# Side-chain substitutions in a minibinder against a Bacilli transglycosylase domain-containing protein

The target was a transglycosylase domain-containing protein from Bacilli, and the sequence used may represent a single domain. Its binding site was a largely helical surface with nonpolar side chains bordered by polar ones.

Target sequence: LPILEAAAQGIFGKPAKDLTVPQAAFIAGLPQSPIVYSPYASDGTRKSDEDMVYGVERYQDVLFNMYRASFLTKEEYETYKAYDIKQDFIAPAPVMADTK

Starting binder sequence: SPLSPVGAIIAAILRAVDEAVRENGDLSEETRERLEEYREGARELLEDANIDDEEEREALRELLDRAERRLERVLRRR

Computed backbone of the complex, before any changes:
């Protein structure tokens, strides 16, 4: 599974083609420091809001760079910059072996 | 005119790849490979999307080609 598709499925639960623009911007920012910017710690648990500060900042940098390159209008950029991307992260998979 | 939804996804990825390579002269081999895999994923999305607007397709193709050329330079150093 390509890394892009794995990130889309693992973070947002959908194929890359179905991402929203904010979700795509978040994923686009990951390759430089996946562990620092990911919503999940290396053990798979969800990071706290405080530990997500660098990932959110990276996401906002990606949005700004898209706006500078004229791929977003000013209105889109302002809307997406204010959007709380953290609410879109899927929950880590629980251990649910007895529910099948 | 604004990009289609799938075009915006492709642009987000390719723009970030291009910026990462352009602004970091000392990317690790691992990071360079992740960036190349993201570029290839964006290429596949572009090919599969069948975007109707020729101007949009051309802009995205140019962005793809730019990211490709930058990555070729850094991937060839080793």
């Amino acid at each position: 599974l390509p890394i892009l598709e794995a990130a889309a499925q693992g973070i947002f639960g959908k194929p890359a083609k179905d991402l929203t623009v904010p979700q795509a911007a978040f994923i686009a920012g990951l390759p430089q420091s996946p562990i620092v910017y990911s919503p999940y710690a290396s053990d798979g648990t969800r990071k706290s809001d405080e530990d997500m500060v660098y990932g959110v900042e990276r996401y906002q940098d990606v949005l700004f760079n898209m706006y500078r390159a004229s791929f977003l209008t000013k209105e889109e950029y302002e809307t997406y910059k204010a959007y709380d991307i953290k609410q879109d992260f899927i929950a880590p998979a629980p251990v649910m072996a007895d529910t099948k | 005119s604004p990009l289609s939804p799938v075009g915006a996804i492709i642009a987000a990825i390719l723009r970030a790849v291009d910026e990462a390579v352009r602004e970091n002269g000392d990317l690790s081999e691992e990071t360079r490979e992740r960036l190349e895999e993201y570029r290839e994923g964006a290429r596949e999305l572009l090919e599969d999307a069948n975007i109707d607007d020729e101007e949009e397709r051309e802009a995205l193709r140019e962005l793809l080609d730019r990211a490709e050329r930058r990555l070729e330079r850094v991937l060839r150093r080793r």

The binder had 78 residues in three helices. Helix 1 lay across target V21, A24, A28 and M66, helix 2 met target I3, L4, I27 and P31, and helix 3 reached target F71. All structures and binding effects were computed, not measured. Each variant was built on and compared with the template, the best design up to that point. Substitutions always refer to the binder.

## The central helices and their flanks

The first variant was A12L, written here as A12->L + L35->Q + L63->Y. Binder A12 had rested on target A24 and M66, L35 on target P31, and L63 on target F71. This binder was predicted to engage the target far less tightly than the template. No reliable bound arrangement emerged. Leucine may have overfilled the space around A12, but no substitution could be singled out.

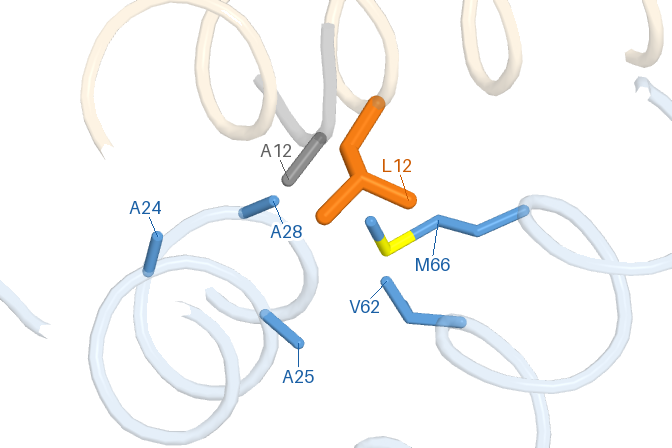
A12->L near target A24, A28 and M66, with the old side chain gray, the new one orange and target residues blue. The close-ups each come from a single predicted structure, whose polar contacts are dashed; the text follows the consensus of the predictions, so the two can differ.

In N24->Q + T31->S + R34->K, the original N24 had grazed target Q32, and T31 had grazed target P31 and Q32. Binder R34 had lain against target I3 and P34 and hydrogen-bonded to the P31 backbone. Predicted affinity declined steeply. Binder Q24 made no lasting contact, S31 bonded to the backbone of target P31 and Q32, and K34 lay on target P31 and P34. Binder E19 gained a salt bridge to target R68, while A8 lost target V21. The gains may not have offset arginine's lost hydrogen bond and I3 contact.

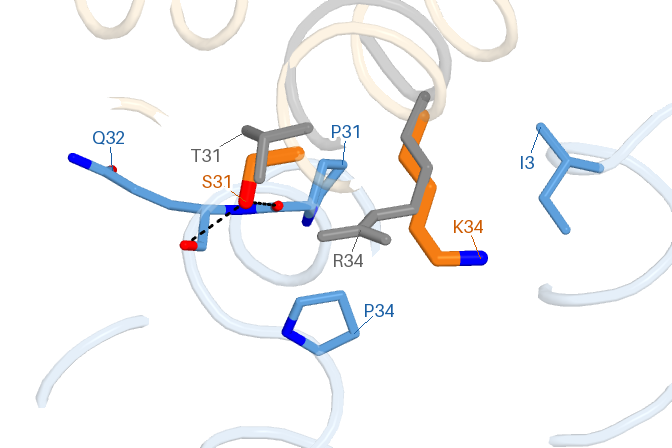
R34->K and T31->S beside target I3, P31, Q32 and P34.

A16->D + Y38->F altered an alanine that touched target A28 and a tyrosine that covered target I3, L4, I27 and P31. The variant was annotated as affinity-enhancing in the prediction and became the template. Binder D16 kept A28 and formed a salt bridge with target R58, while F38 added A28 to the tyrosine's contacts. Both charge pairing and nonpolar packing were plausible contributors.

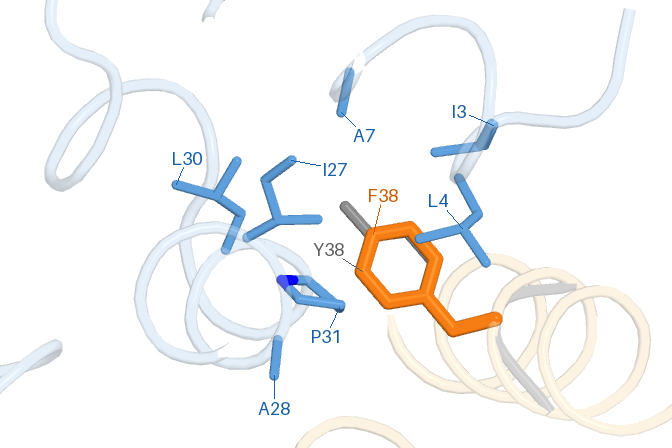
Y38->F among target I3, L4, I27, A28 and P31.

The next variant carried I9->V + E37->N + L63->F. Binder I9 had contacted target L19 and A24, E37 target I3, and L63 target F71. Its modelled binding was much weaker than the template's. All these contacts persisted, and N37 added a hydrogen bond to the I3 backbone. Binder R34 gained target I3, while P2 lost target T73. The contacts did not explain so large a decline.

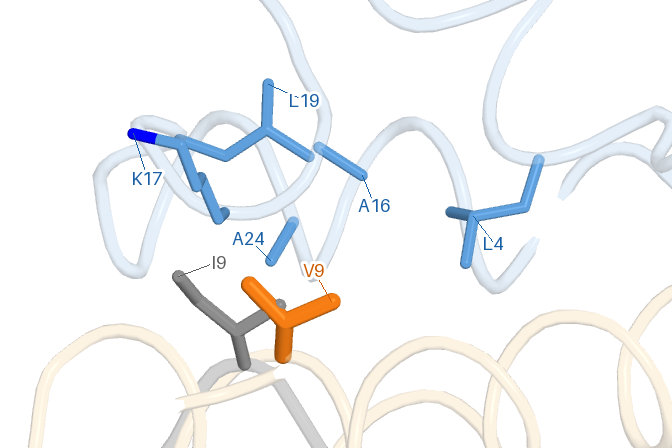
I9->V near target L4, K17, L19 and A24.

## Around target I3, L4 and P31

In R34->K + E37->K + L45->I, the arginine had touched target P31 and P34 and bonded to the P31 backbone. The glutamate had lain on target I3, and the leucine on target A16 and K17. Computed affinity fell far below the template's, and the binder could not be placed with confidence. Both variants containing K34 had thus fared poorly, though neither isolated it.

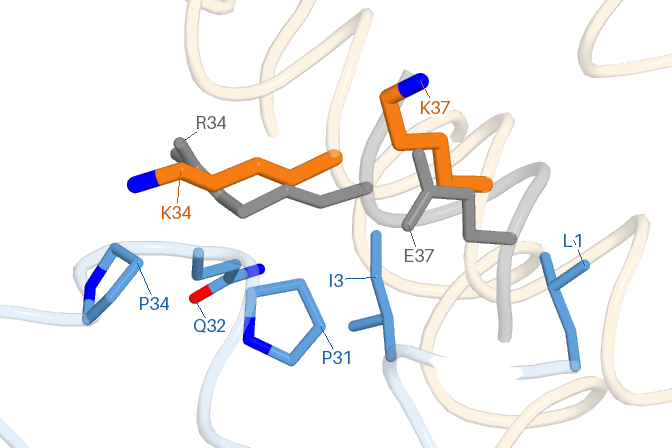
R34->K and E37->K near target I3, P31 and P34.

I13->W replaced a helix 1 side chain that rested on target L4. The prediction classed it as strongly affinity-lowering, with no dependable bound structure. The bulky indole ring probably could not fit where isoleucine had.

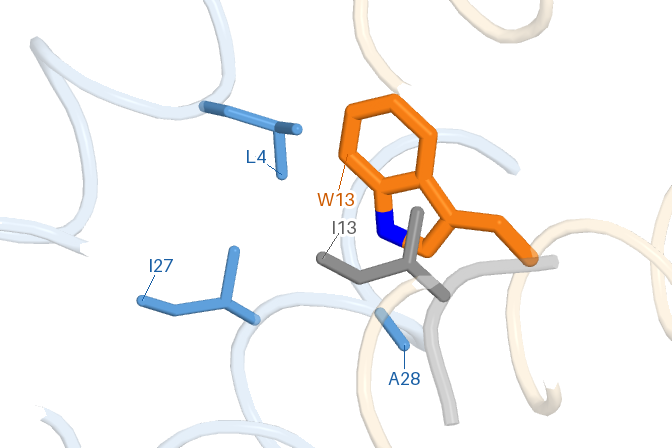
I13->W facing target L4, I27 and A28.

E37->K was then tested alone, at a position that had packed against target I3. This binder was expected to hold the target far less tightly than the template. The lysine only brushed I3, and binder P2 lost target T73. Reversing the charge may also have removed favorable interactions with nearby arginines on the binder's own helix. This substitution might have been enough to account for the earlier result with K34, K37 and I45.

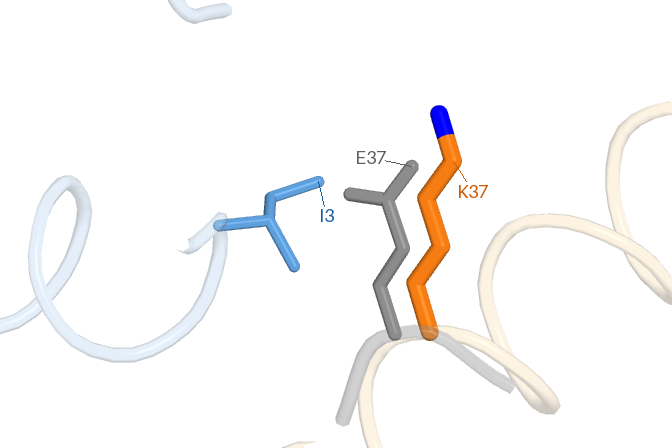
E37->K beside target I3.

L35->V changed the leucine lying on target P31. Predicted affinity showed a large decline. Valine scarcely reached the proline, suggesting that the position needed a longer side chain. Its branching close to the backbone is also less favorable in a helix.

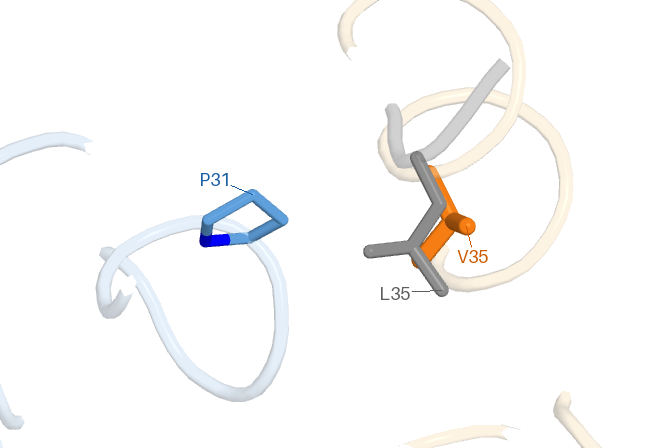
L35->V opposite target P31.

In P5->Q + A8->L + L35->Y, the proline had made no consistent target contact, the alanine had touched target V21, and the leucine had touched target P31. The variant was computed to be affinity-enhancing and was adopted as the template. Binder Q5 bonded to the backbone of target L19, and L8 spanned target V21 and F71. Binder Y35 covered target P31 and Q32 and hydrogen-bonded to target R58. Although binder P2 lost target T73 and A20 lost target Q32, each new side chain added an interaction, so the credit could not be divided.

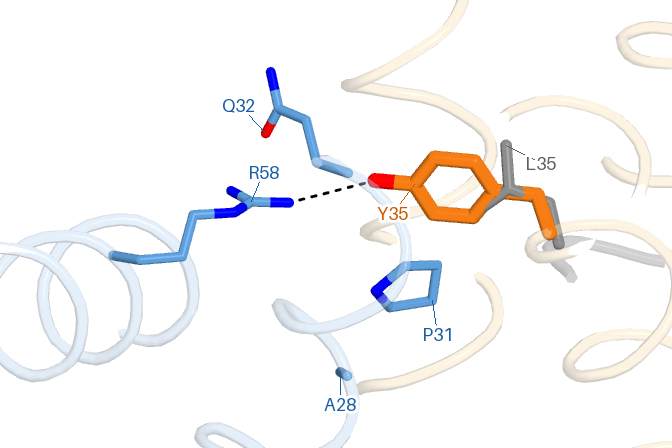
L35->Y among target A28, P31, Q32 and R58.

## The face bearing target N65, R68 and F71

I13->L + R15->E + E37->R replaced residues that had contacted target L4, target A69 and F71, and target I3, respectively. The binder was predicted to engage the target much less tightly than the template, and its position on the target was unresolved. A positive charge at position 37 echoed the lysine variant, but the other substitutions could also have contributed.

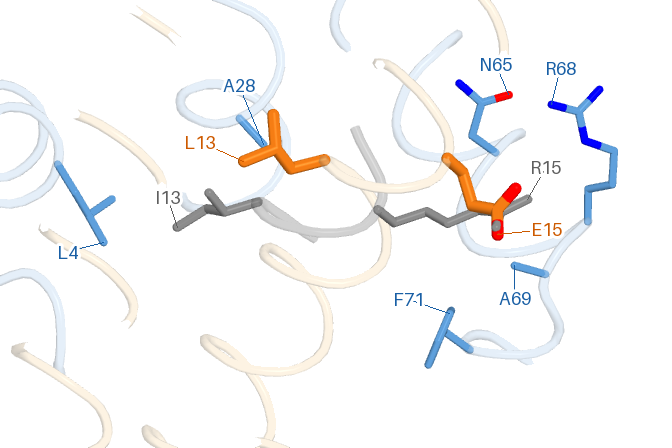
R15->E and I13->L with target L4, A28, R68, A69 and F71.

R15->Q altered only the arginine lying against target A69 and F71. Modelled affinity improved, and Q15 was carried forward. Glutamine kept the same partners, so the contacts offered no explanation. Removing a positive charge near target R68 may have relieved repulsion, an idea that the glutamate variant could not test because of its accompanying changes.

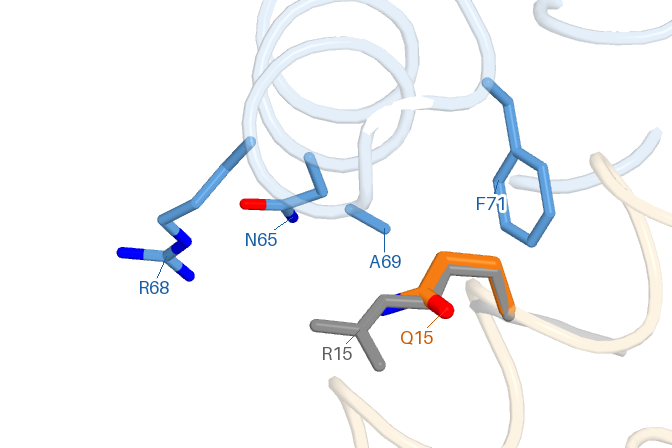
R15->Q beside target N65, R68, A69 and F71.

In A11->T + N24->A + F38->Y, binder A11 had touched target F71, N24 had grazed target Q32, and F38 had covered target I3, L4, I27 and P31. The variant was predicted to be sharply affinity-lowering. Binder T11 retained F71, A24 had no stable target partner, and Y38 exchanged L4 for A28. Binder Q15 shifted from target F71 to N65, and I9 lost target K17. The larger threonine may have nudged helix 1 out of place, although it was not tested alone.

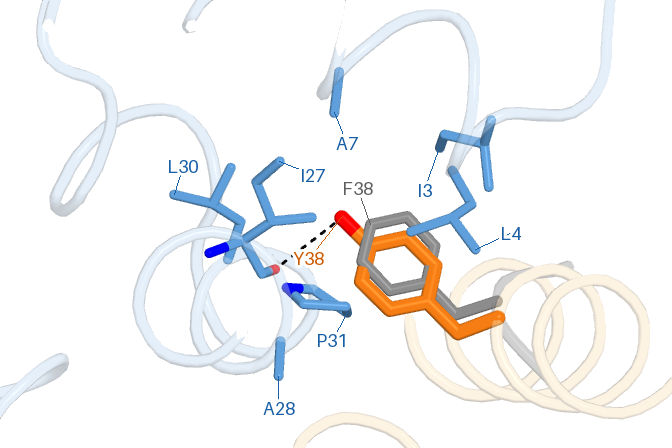
F38->Y among target I3, L4, I27, A28 and P31.

L63->Y changed the helix 3 leucine that met target F71. This binder's expected hold on the target was far weaker than the template's. Tyrosine still touched F71, so no lost contact accounted for the result. Together with the earlier tyrosine and phenylalanine variants, it suggested that an aromatic ring fitted poorly here.

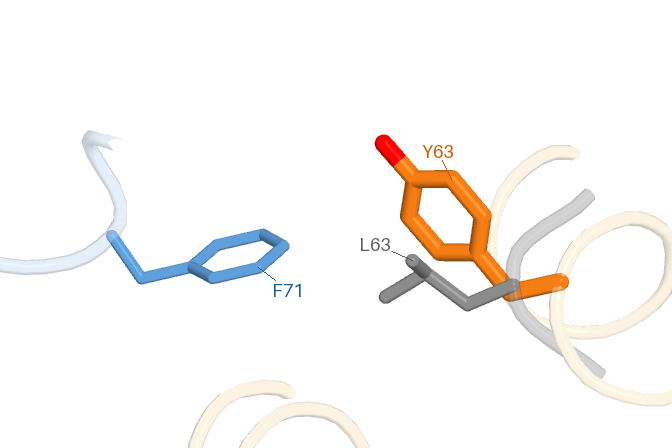
L63->Y next to target F71.

## The polar rim and neighboring nonpolar patches

In E19->D + A20->T + R32->L, binder E19 had touched target N65 and formed a salt bridge with target R68. Neither A20 nor R32 had a persistent target contact. Predicted affinity rose, and the variant became the template. Binder D19 kept N65 without the salt bridge, and L32 remained off the target. Binder T20 lay on target Q32 and hydrogen-bonded to target R58. Binder T31 also settled against target Q32, and Y35 bonded to its backbone. This network may have outweighed the lost charge pair, though no substitution was isolated.

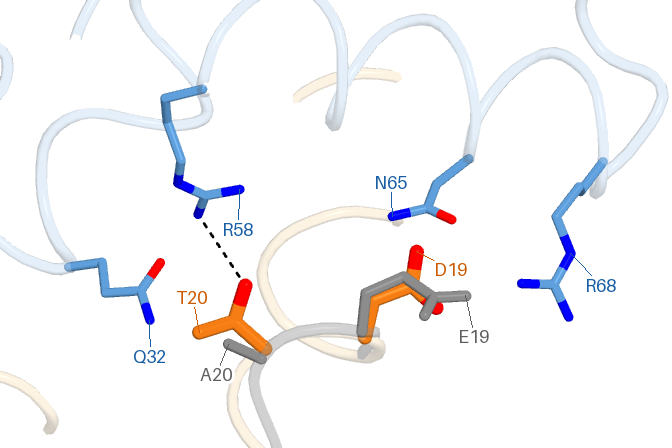
E19->D and A20->T near target Q32, R58, N65 and R68.

L63->I again changed the leucine against target F71. The variant was annotated as roughly affinity-preserving in the model, and the template kept leucine. Isoleucine maintained the contact, consistent with a preference for an aliphatic side chain of this size.

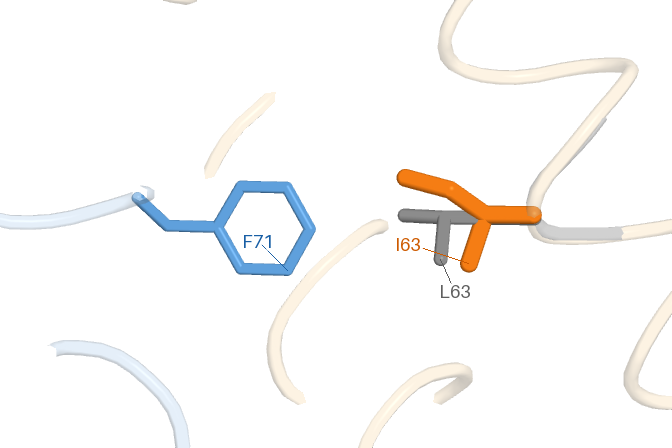
L63->I next to target F71.

F38->Y alone added a hydroxyl to the ring covering target I3, L4, I27, A28 and P31. The binder was predicted to engage the target about as tightly as the template, which was retained. Tyrosine kept those contacts and bonded to the I27 backbone, while binder T31 lost target Q32. If this tolerance also held in earlier templates, D16 probably drove the gain with A16->D + Y38->F, and T11 or A24 the loss with A11->T + N24->A + F38->Y.

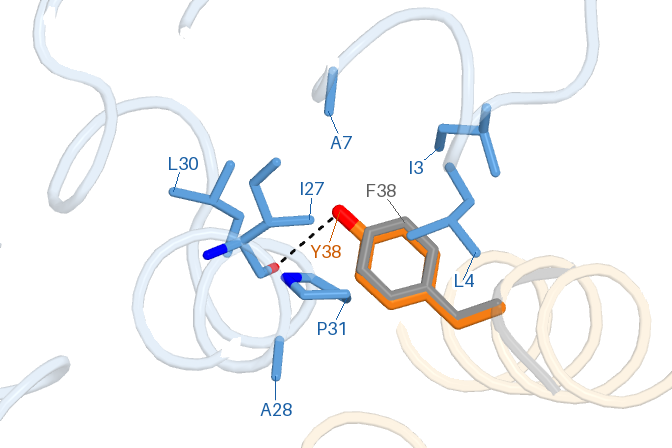
F38->Y with target I3, L4, I27, A28 and P31.

## The overall interface

The best design carried P5->Q + A8->L + R15->Q + A16->D + E19->D + A20->T + R32->L + L35->Y + Y38->F. It was predicted to bind far better than the starting binder, with a confidently modelled interface.

Final binder sequence: SPLSQVGLIIAAILQDVDDTVRENGDLSEETLERYEEFREGARELLEDANIDDEEEREALRELLDRAERRLERVLRRR

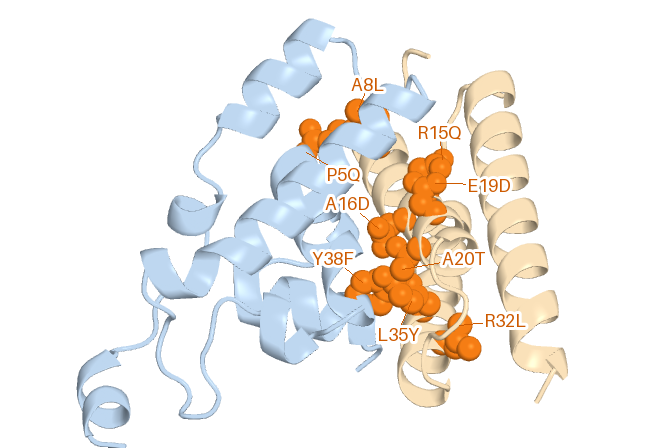
The final complex, with the target pale blue, the binder pale orange and side chains differing from the start shown as orange spheres.

The predictions favored a closely fitted nonpolar center. Binder position 38 took either phenylalanine or tyrosine over target I3, L4, I27, A28 and P31. Binder I9, A12 and I13 covered target L19, A24, M66 and L4, while L8, A11 and leucine or isoleucine at position 63 surrounded target F71.

At the rim, the favored designs met target R58 with an acid at binder position 16 and hydroxyl groups at 20 and 35. They placed neutral glutamine at 15, reached the target backbone through Q5 and R34, and kept E37 against target I3. Most of these features were supported only in combination.

The clearest choices to avoid, each predicted to weaken binding greatly on its own, were tryptophan at binder position 13, valine at 35, lysine at 37 and tyrosine at 63. Larger residues at 11 or 12 and lysine at 34 were also suspect, though they appeared only alongside other substitutions.